# Redesigning a minibinder against a PqqD family chaperone

The target is the lasso peptide biosynthesis PqqD family chaperone from Nocardiopsis alba.

Target sequence: MEFIDDTSIISTETEDGIVLLDQRKGVYWHLNGTAAEILRSLREDGDRDVAVAEIRDRYGIDESRARNDVEDLIRSLESVGVLRR

Starting minibinder: MEIFEGEAPKRGKDIPARYIIDGDTITVEFRDLKKTRKLVRKEGVIVFSVRLDEDDYIVAALRIKDGKLKSRSKVVIDKDYKPFIAEGRLLEQ

The two are predicted to dock like this:
Amino acid sequence: MEFIDDTSIISTETEDGIVLLDQRKGVYWHLNGTAAEILRSLREDGDRDVAVAEIRDRYGIDESRARNDVEDLIRSLESVGVLRR
Amino acid sequence: MEIFEGEAPKRGKDIPARYIIDGDTITVEFRDLKKTRKLVRKEGVIVFSVRLDEDDYIVAALRIKDGKLKSRSKVVIDKDYKPFIAEGRLLEQ
Repeated sequence: MEFIDDTSIISTETEDGIVLLDQRKGVYWHLNGTAAEILRSLREDGDRDVAVAEIRDRYGIDESRARNDVEDLIRSLESVGVLRR
Repeated sequence: MEIFEGEAPKRGKDIPARYIIDGDTITVEFRDLKKTRKLVRKEGVIVFSVRLDEDDYIVAALRIKDGKLKSRSKVVIDKDYKPFIAEGRLLEQ
């Protein structure tokens, strides 16, 4: 997994999450607070296991649910064009 | 200070709203709600979010051209832990 450095997609913080802007395609994507936290963790550490642990600990959910949700978000971010495998 | 008229959506309905932009803040007024939030300007797009209640907020990416809003807001329901990503449209067709 790695971030795409030369993407035309611009990341912007809001009070309720993150907005990813793609002006060329005329779309944006909103990540809610939890998704934004995962994205910030991935940017800082590049390690999905760290993101899973942080979400598990913060929200008190079991590891398998946290891992599934982190993986789902990663797939969405790949589809958006900010991540690749 | 710039004042724009538009609509803030509410679960499948658009409600008339007034947007007041002053530097890096935006105030959204609709019905009896008035909220001020920080916004970010990126390449002519104004980005913000406004919480409506404990579960709901509006996220918006707005482009203003010729004194008119050229983008749409969306209502987000954020009841629990679940991370999600939601698509919105930025430019007019």

No binding was measured here: the structures, and every effect on binding described below, are the output of a structure prediction model.

## The 43 loop and the strands beside it

Basically, Glu7→Lys + Glu43→Gln pushed predicted binding upward, and both mutations were carried forward. Residue 7, on the binder's first strand, had no steady contact with the target before or after. Residue 43 sits in a loop against the target's Gln23. Gln43 kept both hydrogen bonds to Gln23, one from its backbone and one from its side chain, while the old packing on Ile10 faded. A neutral side chain may suit this spot better than a charged one, but round 1 can't separate the two mutations.

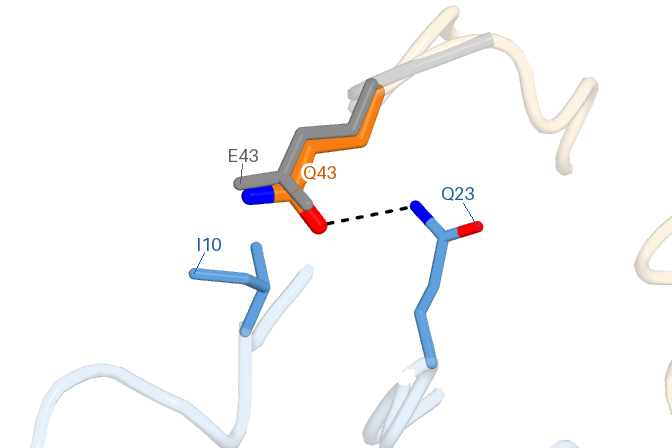
Close-up of Glu43→Gln beside the target's Ile10 and Gln23, with the old side chain in gray, the new one in orange and the target's residues in blue. Only one of the repeated predictions is pictured each time, with dashes for its possible hydrogen bonds; the text follows the consensus of the predictions, so the two can differ.

Judged against the current lead, Val45→Leu + Ala86→Ser conferred sharply diminished predicted binding, so round 2 left the lead unchanged. Val45, on strand 6, had packed on the target's Leu21 and Gln23. Ala86, on strand 9, paired backbone to backbone with His30. With both mutations in place, the model found no arrangement it trusted. Both changes are small, and the old contacts don't explain so large a drop.

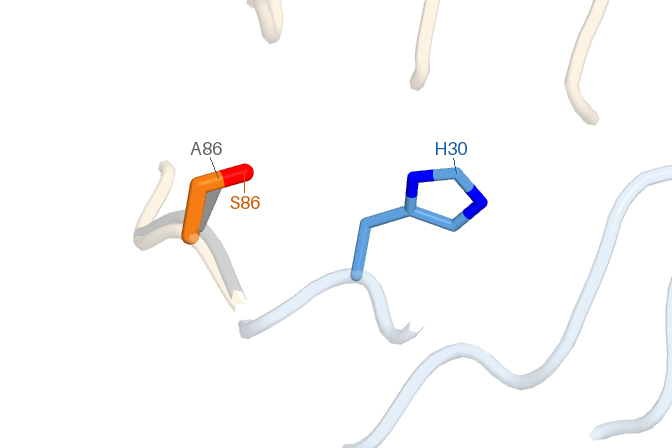
Close-up of Ala86→Ser near the target's His30.

## The Trp29 pocket and the Tyr28 face

Given Val50→Asn + Tyr81→Arg + Ile85→Asn, the model would expect binding that was far weaker, and round 3 was not kept. Val50 had only grazed the target's Asp16. Tyr81, in a loop, lay among Thr34, Ile55, Tyr59, Ile61, Arg65 and Asp69, with a hydrogen bond to Asp69. Ile85, on strand 9, was buried against Trp29, Leu31, Ser76 and Leu77. No dependable pose emerged for the variant. A likely contributor is Asn85, a polar side chain in a mostly greasy pocket.

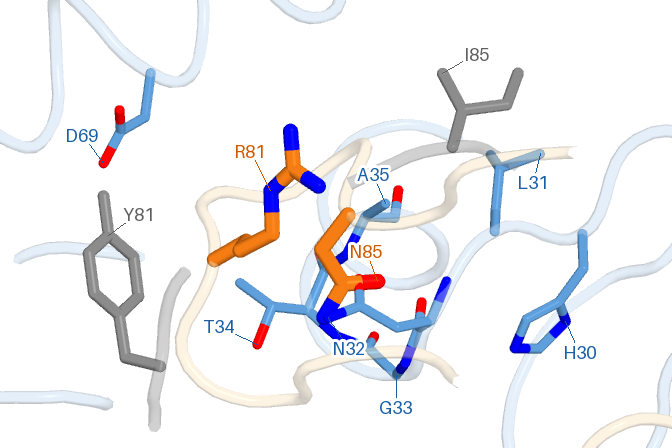
Close-up of Tyr81→Arg and Ile85→Asn, laid onto the earlier design's pose, near the target's Leu31, Thr34 and Asp69.

In round 4, Tyr57→Arg + Ile85→Tyr was examined. Predicted binding to the target was strongly diminished by it, and the lead stood. Tyr57, on strand 7, had packed on the target's Asp16 and His30 and hydrogen-bonded to His30. Ile85 again gave up its place in the pocket, this time to a much larger side chain. The model could not place the complex with confidence. Tyr85 may simply have been too big, though the change at 57 could be to blame instead.

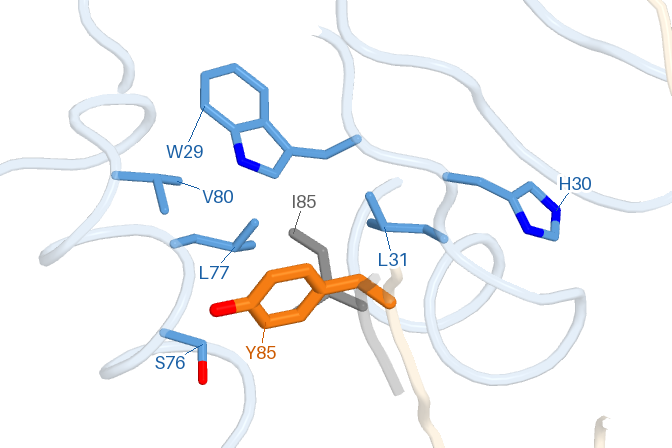
Close-up of Ile85→Tyr among the target's Trp29, Leu31, Ser76 and Leu77.

Basically, Leu69→Ile + Lys74→Leu pushed predicted binding nowhere, so neither mutation was carried forward. Residue 69 sits in a loop without steady target contact, and stayed that way. On strand 8, Lys74 had only brushed the target's Tyr28, whereas Leu74 packed on it, as a greasy side chain might beside an aromatic ring. Tyr57 also gained a hydrogen bond to the backbone of Asp16, while Glu87 lost its packing on Val27.

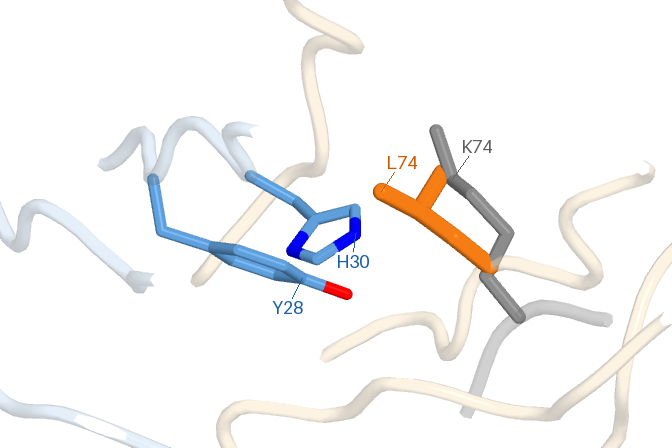
Close-up of Lys74→Leu near the target's Tyr28 and His30.

Judged against the current lead, Val45→Leu + Arg63→Tyr + Ala86→Ser conferred improved predicted binding, and all three mutations were carried forward. Leu45 still packed on the target's Leu21 but no longer on Gln23. Ser86 kept its backbone pairing with His30. Arg63, in a loop, had hydrogen-bonded to Gln23, and Tyr63 made no steady contact at all. Round 2 had tried the other two mutations on the same lead, so Arg63→Tyr made the difference between the two results. The contacts don't show how.

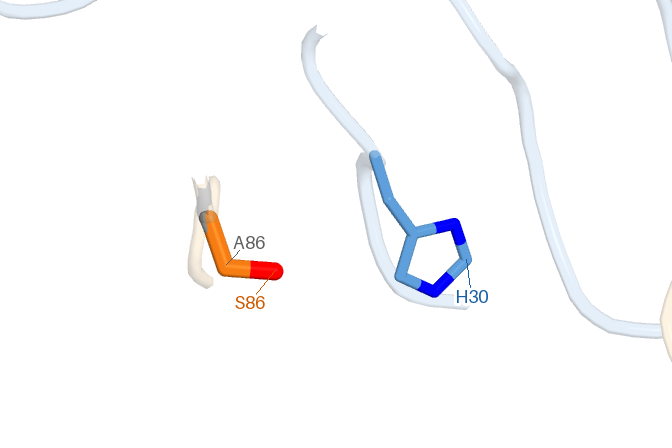
Close-up of Ala86→Ser, here in the triple mutant, near the target's His30.

## The acidic corner and the helix-facing loop

Given Arg37→Gln + Tyr57→Phe + Ala60→Arg, the model would expect binding that was far poorer, and round 7 was set aside. Arg37, on strand 4, had formed a salt bridge with the target's Glu15, which an uncharged Gln cannot do. Tyr57 had packed on Asp16 and His30 and hydrogen-bonded to His30; Phe lacks the hydroxyl for that bond. Ala60 had only skimmed Tyr28. The prediction gave no pose worth trusting, so lost polar contacts are a plausible cause rather than a demonstrated one.

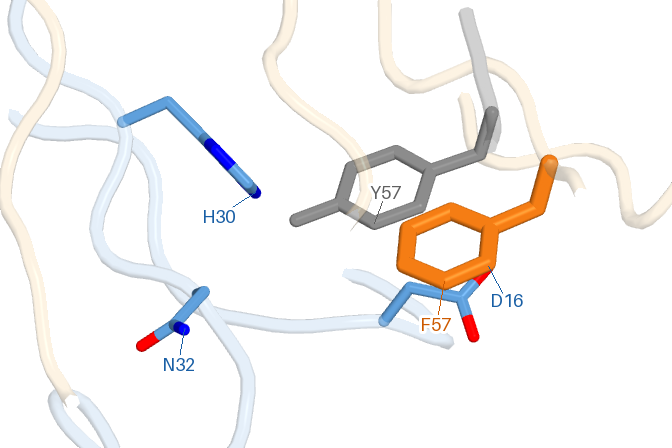
Close-up of Tyr57→Phe near the target's Asp16 and His30.

In round 8, Lys74→Leu + Tyr81→Ala was examined. Predicted binding to the target was enhanced by it, and both mutations joined the lead. Leu74 again packed on the target's Tyr28. Ala81 gave up most of Tyr81's broad contact, including the hydrogen bond to Asp69, yet kept its backbone hydrogen bond to Thr34 and some packing on Tyr59. Elsewhere, Tyr57 gained a bond to the backbone of Asp16, and Ser49 lost one to the backbone of Glu15. The contacts don't explain why so much lost packing came with a gain, and the pair was not separated.

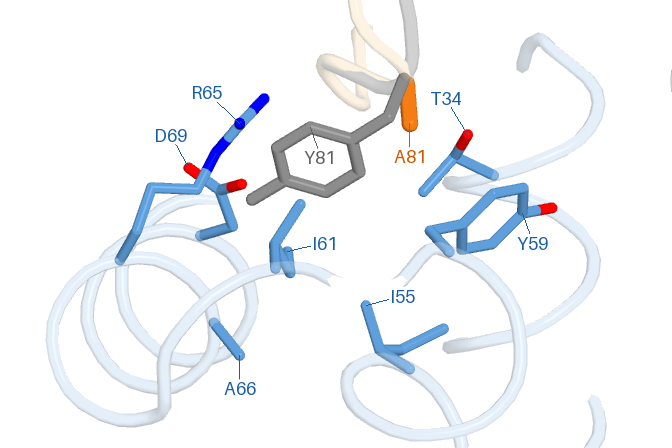
Close-up of Tyr81→Ala near the target's Thr34, Tyr59, Arg65 and Asp69.

## Strand 7 and the 43 loop

Basically, Val59→Pro + Arg89→Ile pushed predicted binding sharply downward, and the lead stayed put. Val59, on strand 7, had packed on the target's His30, and Pro59 lost that contact. Arg89, on strand 9, had packed on Val27, while Ile89 merely grazed Gly26 and Tyr28. Contacts made by Gln43, Tyr57 and Phe84 were lost too. Proline generally fits poorly inside a strand, which may account for part of the damage.

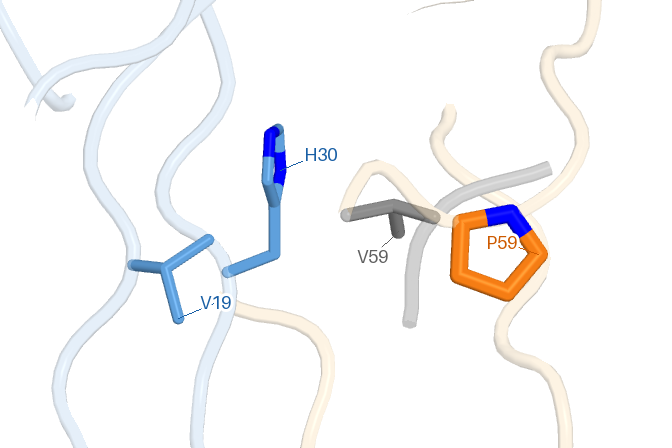
Close-up of Val59→Pro near the target's Val19 and His30.

Judged against the current lead, Arg37→Asn + Ala60→Pro conferred greatly diminished predicted binding, so round 10 was not adopted. Asn37 replaced the salt bridge to the target's Glu15 with a hydrogen bond. Pro60, on strand 7, packed on His30, where Ala60 had only brushed Tyr28. Meanwhile Gln43 lost both hydrogen bonds to Gln23. The missing positive charge opposite Glu15 may matter, as may another proline in a strand.

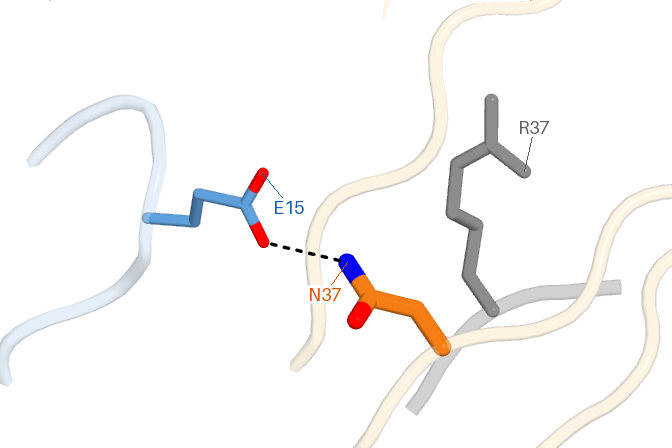
Close-up of Arg37→Asn beside the target's Glu15.

Given Gln43→Gly + Ala60→Leu, the model would expect binding that was far weaker, and the lead was retained. Gln43 had packed on the target's Ile10 and held Gln23 through two hydrogen bonds. Gly43, with no side chain to offer, barely met either residue. Leu60 found no steady contact. Nearby, Lys42 let go of Leu21 and Val47 of Thr12. The loss of Gln43's side chain is a reasonable suspect, but Leu60 can't be cleared.

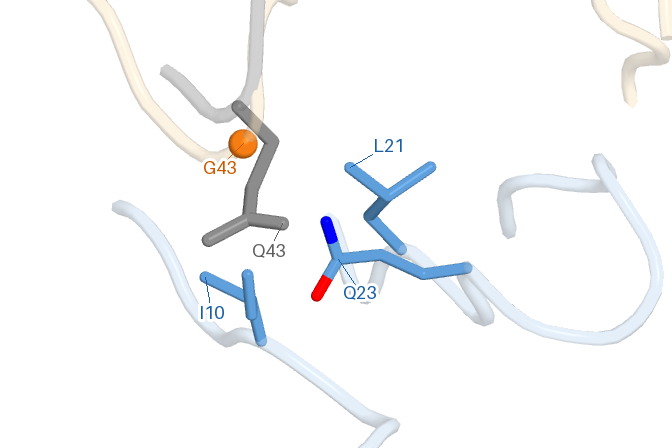
Close-up of Gln43→Gly near the target's Ile10, Leu21 and Gln23.

In round 12, Gln43→Gly + Ser49→Ala + Lys82→Arg was examined. Predicted binding to the target was severely diminished by it, and nothing was carried forward. Ser49, on strand 6, had hydrogen-bonded to both the side chain and the backbone of the target's Asp16, and alanine has no hydroxyl to do so. Lys82, in a loop, had formed a salt bridge with Asp69, and Arg82 keeps the positive charge. No trustworthy pose was returned. Lost hydrogen bonding at 43 and 49 may have contributed.

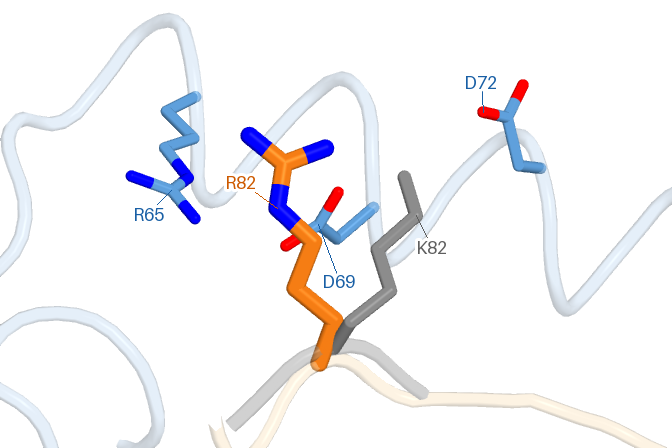
Close-up of Lys82→Arg near the target's Arg65, Asp69 and Asp72.

## The edge strand and its neighbors

Basically, Gly88→Ser + Arg89→Met pushed predicted binding steeply downward, leaving the lead as it was. Both residues lie on strand 9. Ser88 kept the backbone pairing with the target's Tyr28, and Met89 still packed on Val27. The binder nevertheless shifted: Lys42 lost its packing on Ile10, Thr12 and Leu21, while Leu45 moved onto Ile10 and Thr12. The added side chain at 88 may have disturbed the fit, but the lost charge at 89 is just as open a possibility.

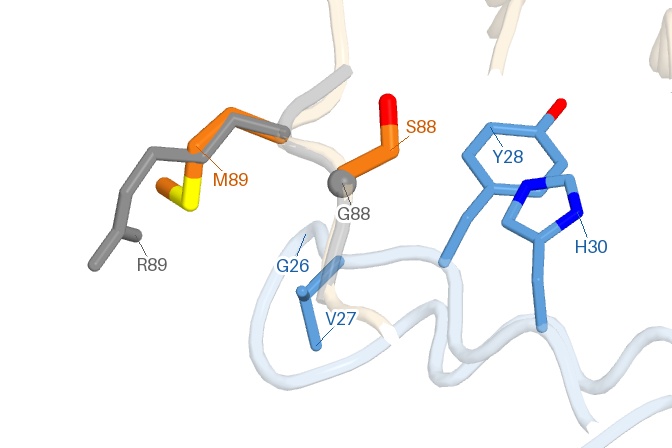
Close-up of Gly88→Ser and Arg89→Met near the target's Val27 and Tyr28.

Judged against the current lead, Val76→Phe + Leu91→Met conferred diminished predicted binding, and round 14 was dropped. Val76, on strand 8, had barely met the target's His30, while Phe76 packed on it. Leu91, near the end of the chain, had grazed Gly26, and Met91 lost even that. Lys42 gave up its packing on Thr12 and Leu21, and Gln43 its backbone bond to Gln23. The larger Phe may have gained its contact at the expense of those neighbors.

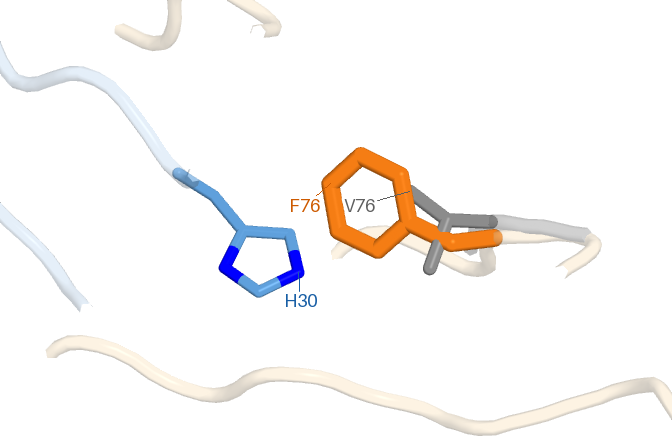
Close-up of Val76→Phe beside the target's His30.

Given Arg37→Asn + Gly88→Val, the model would expect binding that was much poorer, and the lead held. Asn37 again offered the target's Glu15 a hydrogen bond in place of a salt bridge. Val88 kept the backbone pairing with Tyr28 and even packed on it, but Leu74 lost its own packing there, and Phe84 came away from His30. Extra bulk at 88 may have crowded out Leu74, though the change at 37 could have done as much harm.

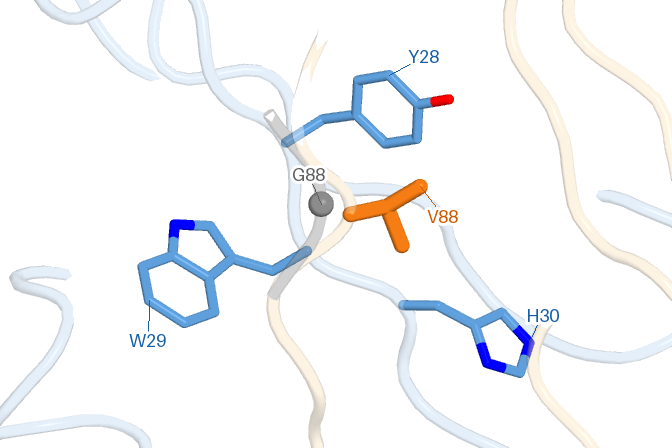
Close-up of Gly88→Val near the target's Tyr28, Trp29 and His30.

In round 16, Lys42→Leu + Ser86→Gln was examined. Predicted binding to the target was heavily diminished by it, so neither mutation was kept. Lys42, on strand 5, had packed on the target's Ile10, Thr12 and Leu21. Ser86 had paired with His30 through its backbone. The model offered no convincing pose. Since a greasy Leu might have been expected to suit Ile10 and Leu21, the contacts leave this result unexplained.

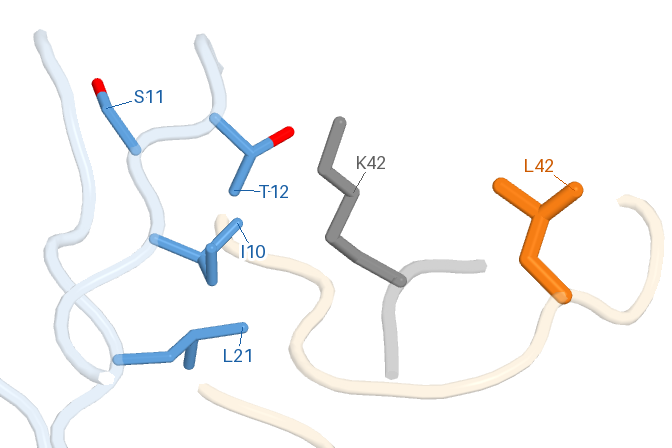
Close-up of Lys42→Leu, laid onto the earlier design's pose, near the target's Ile10, Thr12 and Leu21.

Basically, Gln43→Glu + Tyr57→Phe + Glu87→Arg pushed predicted binding far downward, and the lead was unchanged. Glu43 lost its steady hold on the target's Ile10 and Gln23. Phe57 still packed on Asp16 but lost its contacts with His30 and its hydrogen bond to the Asp16 backbone. Arg87, on strand 9, packed on both Val27 and Trp29, where Glu87 had packed on Trp29 alone. The missing Tyr57 hydroxyl probably cost something, but three mutations share the result.

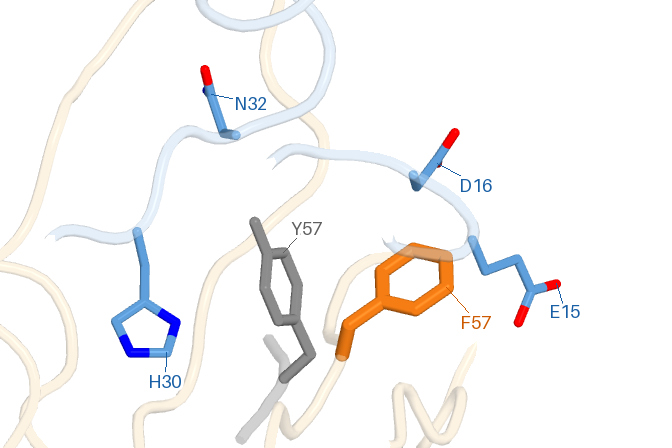
Close-up of Tyr57→Phe near the target's Asp16 and His30.

## The final design

The best design overall was the lead from round 8, predicted to bind far better than the start. It carries Glu7→Lys, Glu43→Gln, Val45→Leu, Arg63→Tyr, Lys74→Leu, Tyr81→Ala and Ala86→Ser.

Final minibinder: MEIFEGKAPKRGKDIPARYIIDGDTITVEFRDLKKTRKLVRKQGLIVFSVRLDEDDYIVAALYIKDGKLKSRSLVVIDKDAKPFISEGRLLEQ

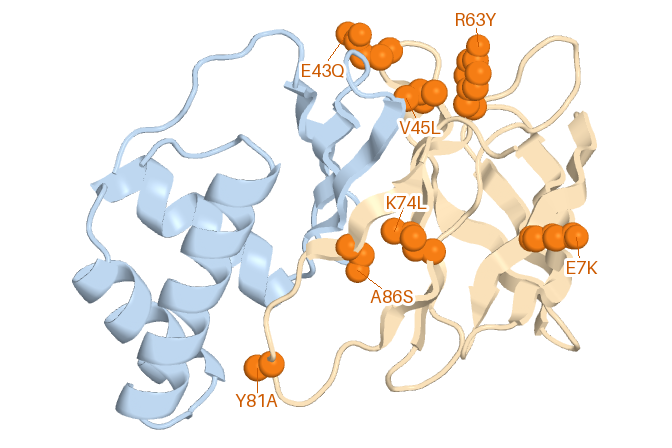
The whole final complex, with the target in pale blue, the binder in pale orange and the side chains that differ from the start shown as orange spheres.

## What this target wants from a binder

The predictions favor a binder strand that pairs with the target's strand from Gly26 to His30, with a medium-sized greasy side chain at 85 for the pocket around Trp29, Leu31 and Leu77. Both Asn and Tyr there accompanied steep losses. Gly88 is best left alone, since Ser and Val each appeared in much weaker designs despite keeping the backbone pairing.

At the acidic corner, they favor a positive charge at 37 facing Glu15, and Tyr at 57, which can both pack and hydrogen-bond around Asp16 and His30. Ser49 also looks worth keeping for Asp16, on thinner evidence. At 43, Gln is favored: Gly and a return to Glu both came with large losses. Lys42 is also safer kept, for reasons the contacts don't reveal.

Other positions are more forgiving. Leu at 74 suits Tyr28, and Ala at 81 was compatible with a gain despite making less contact. Tyr63 helped alongside Leu45 and Ser86 without touching the target steadily, a reminder that contacts don't tell the whole story. Proline in strand 7 is best avoided. Nearly all these mutations were tested in company, so each lesson is a lead to follow rather than a settled rule.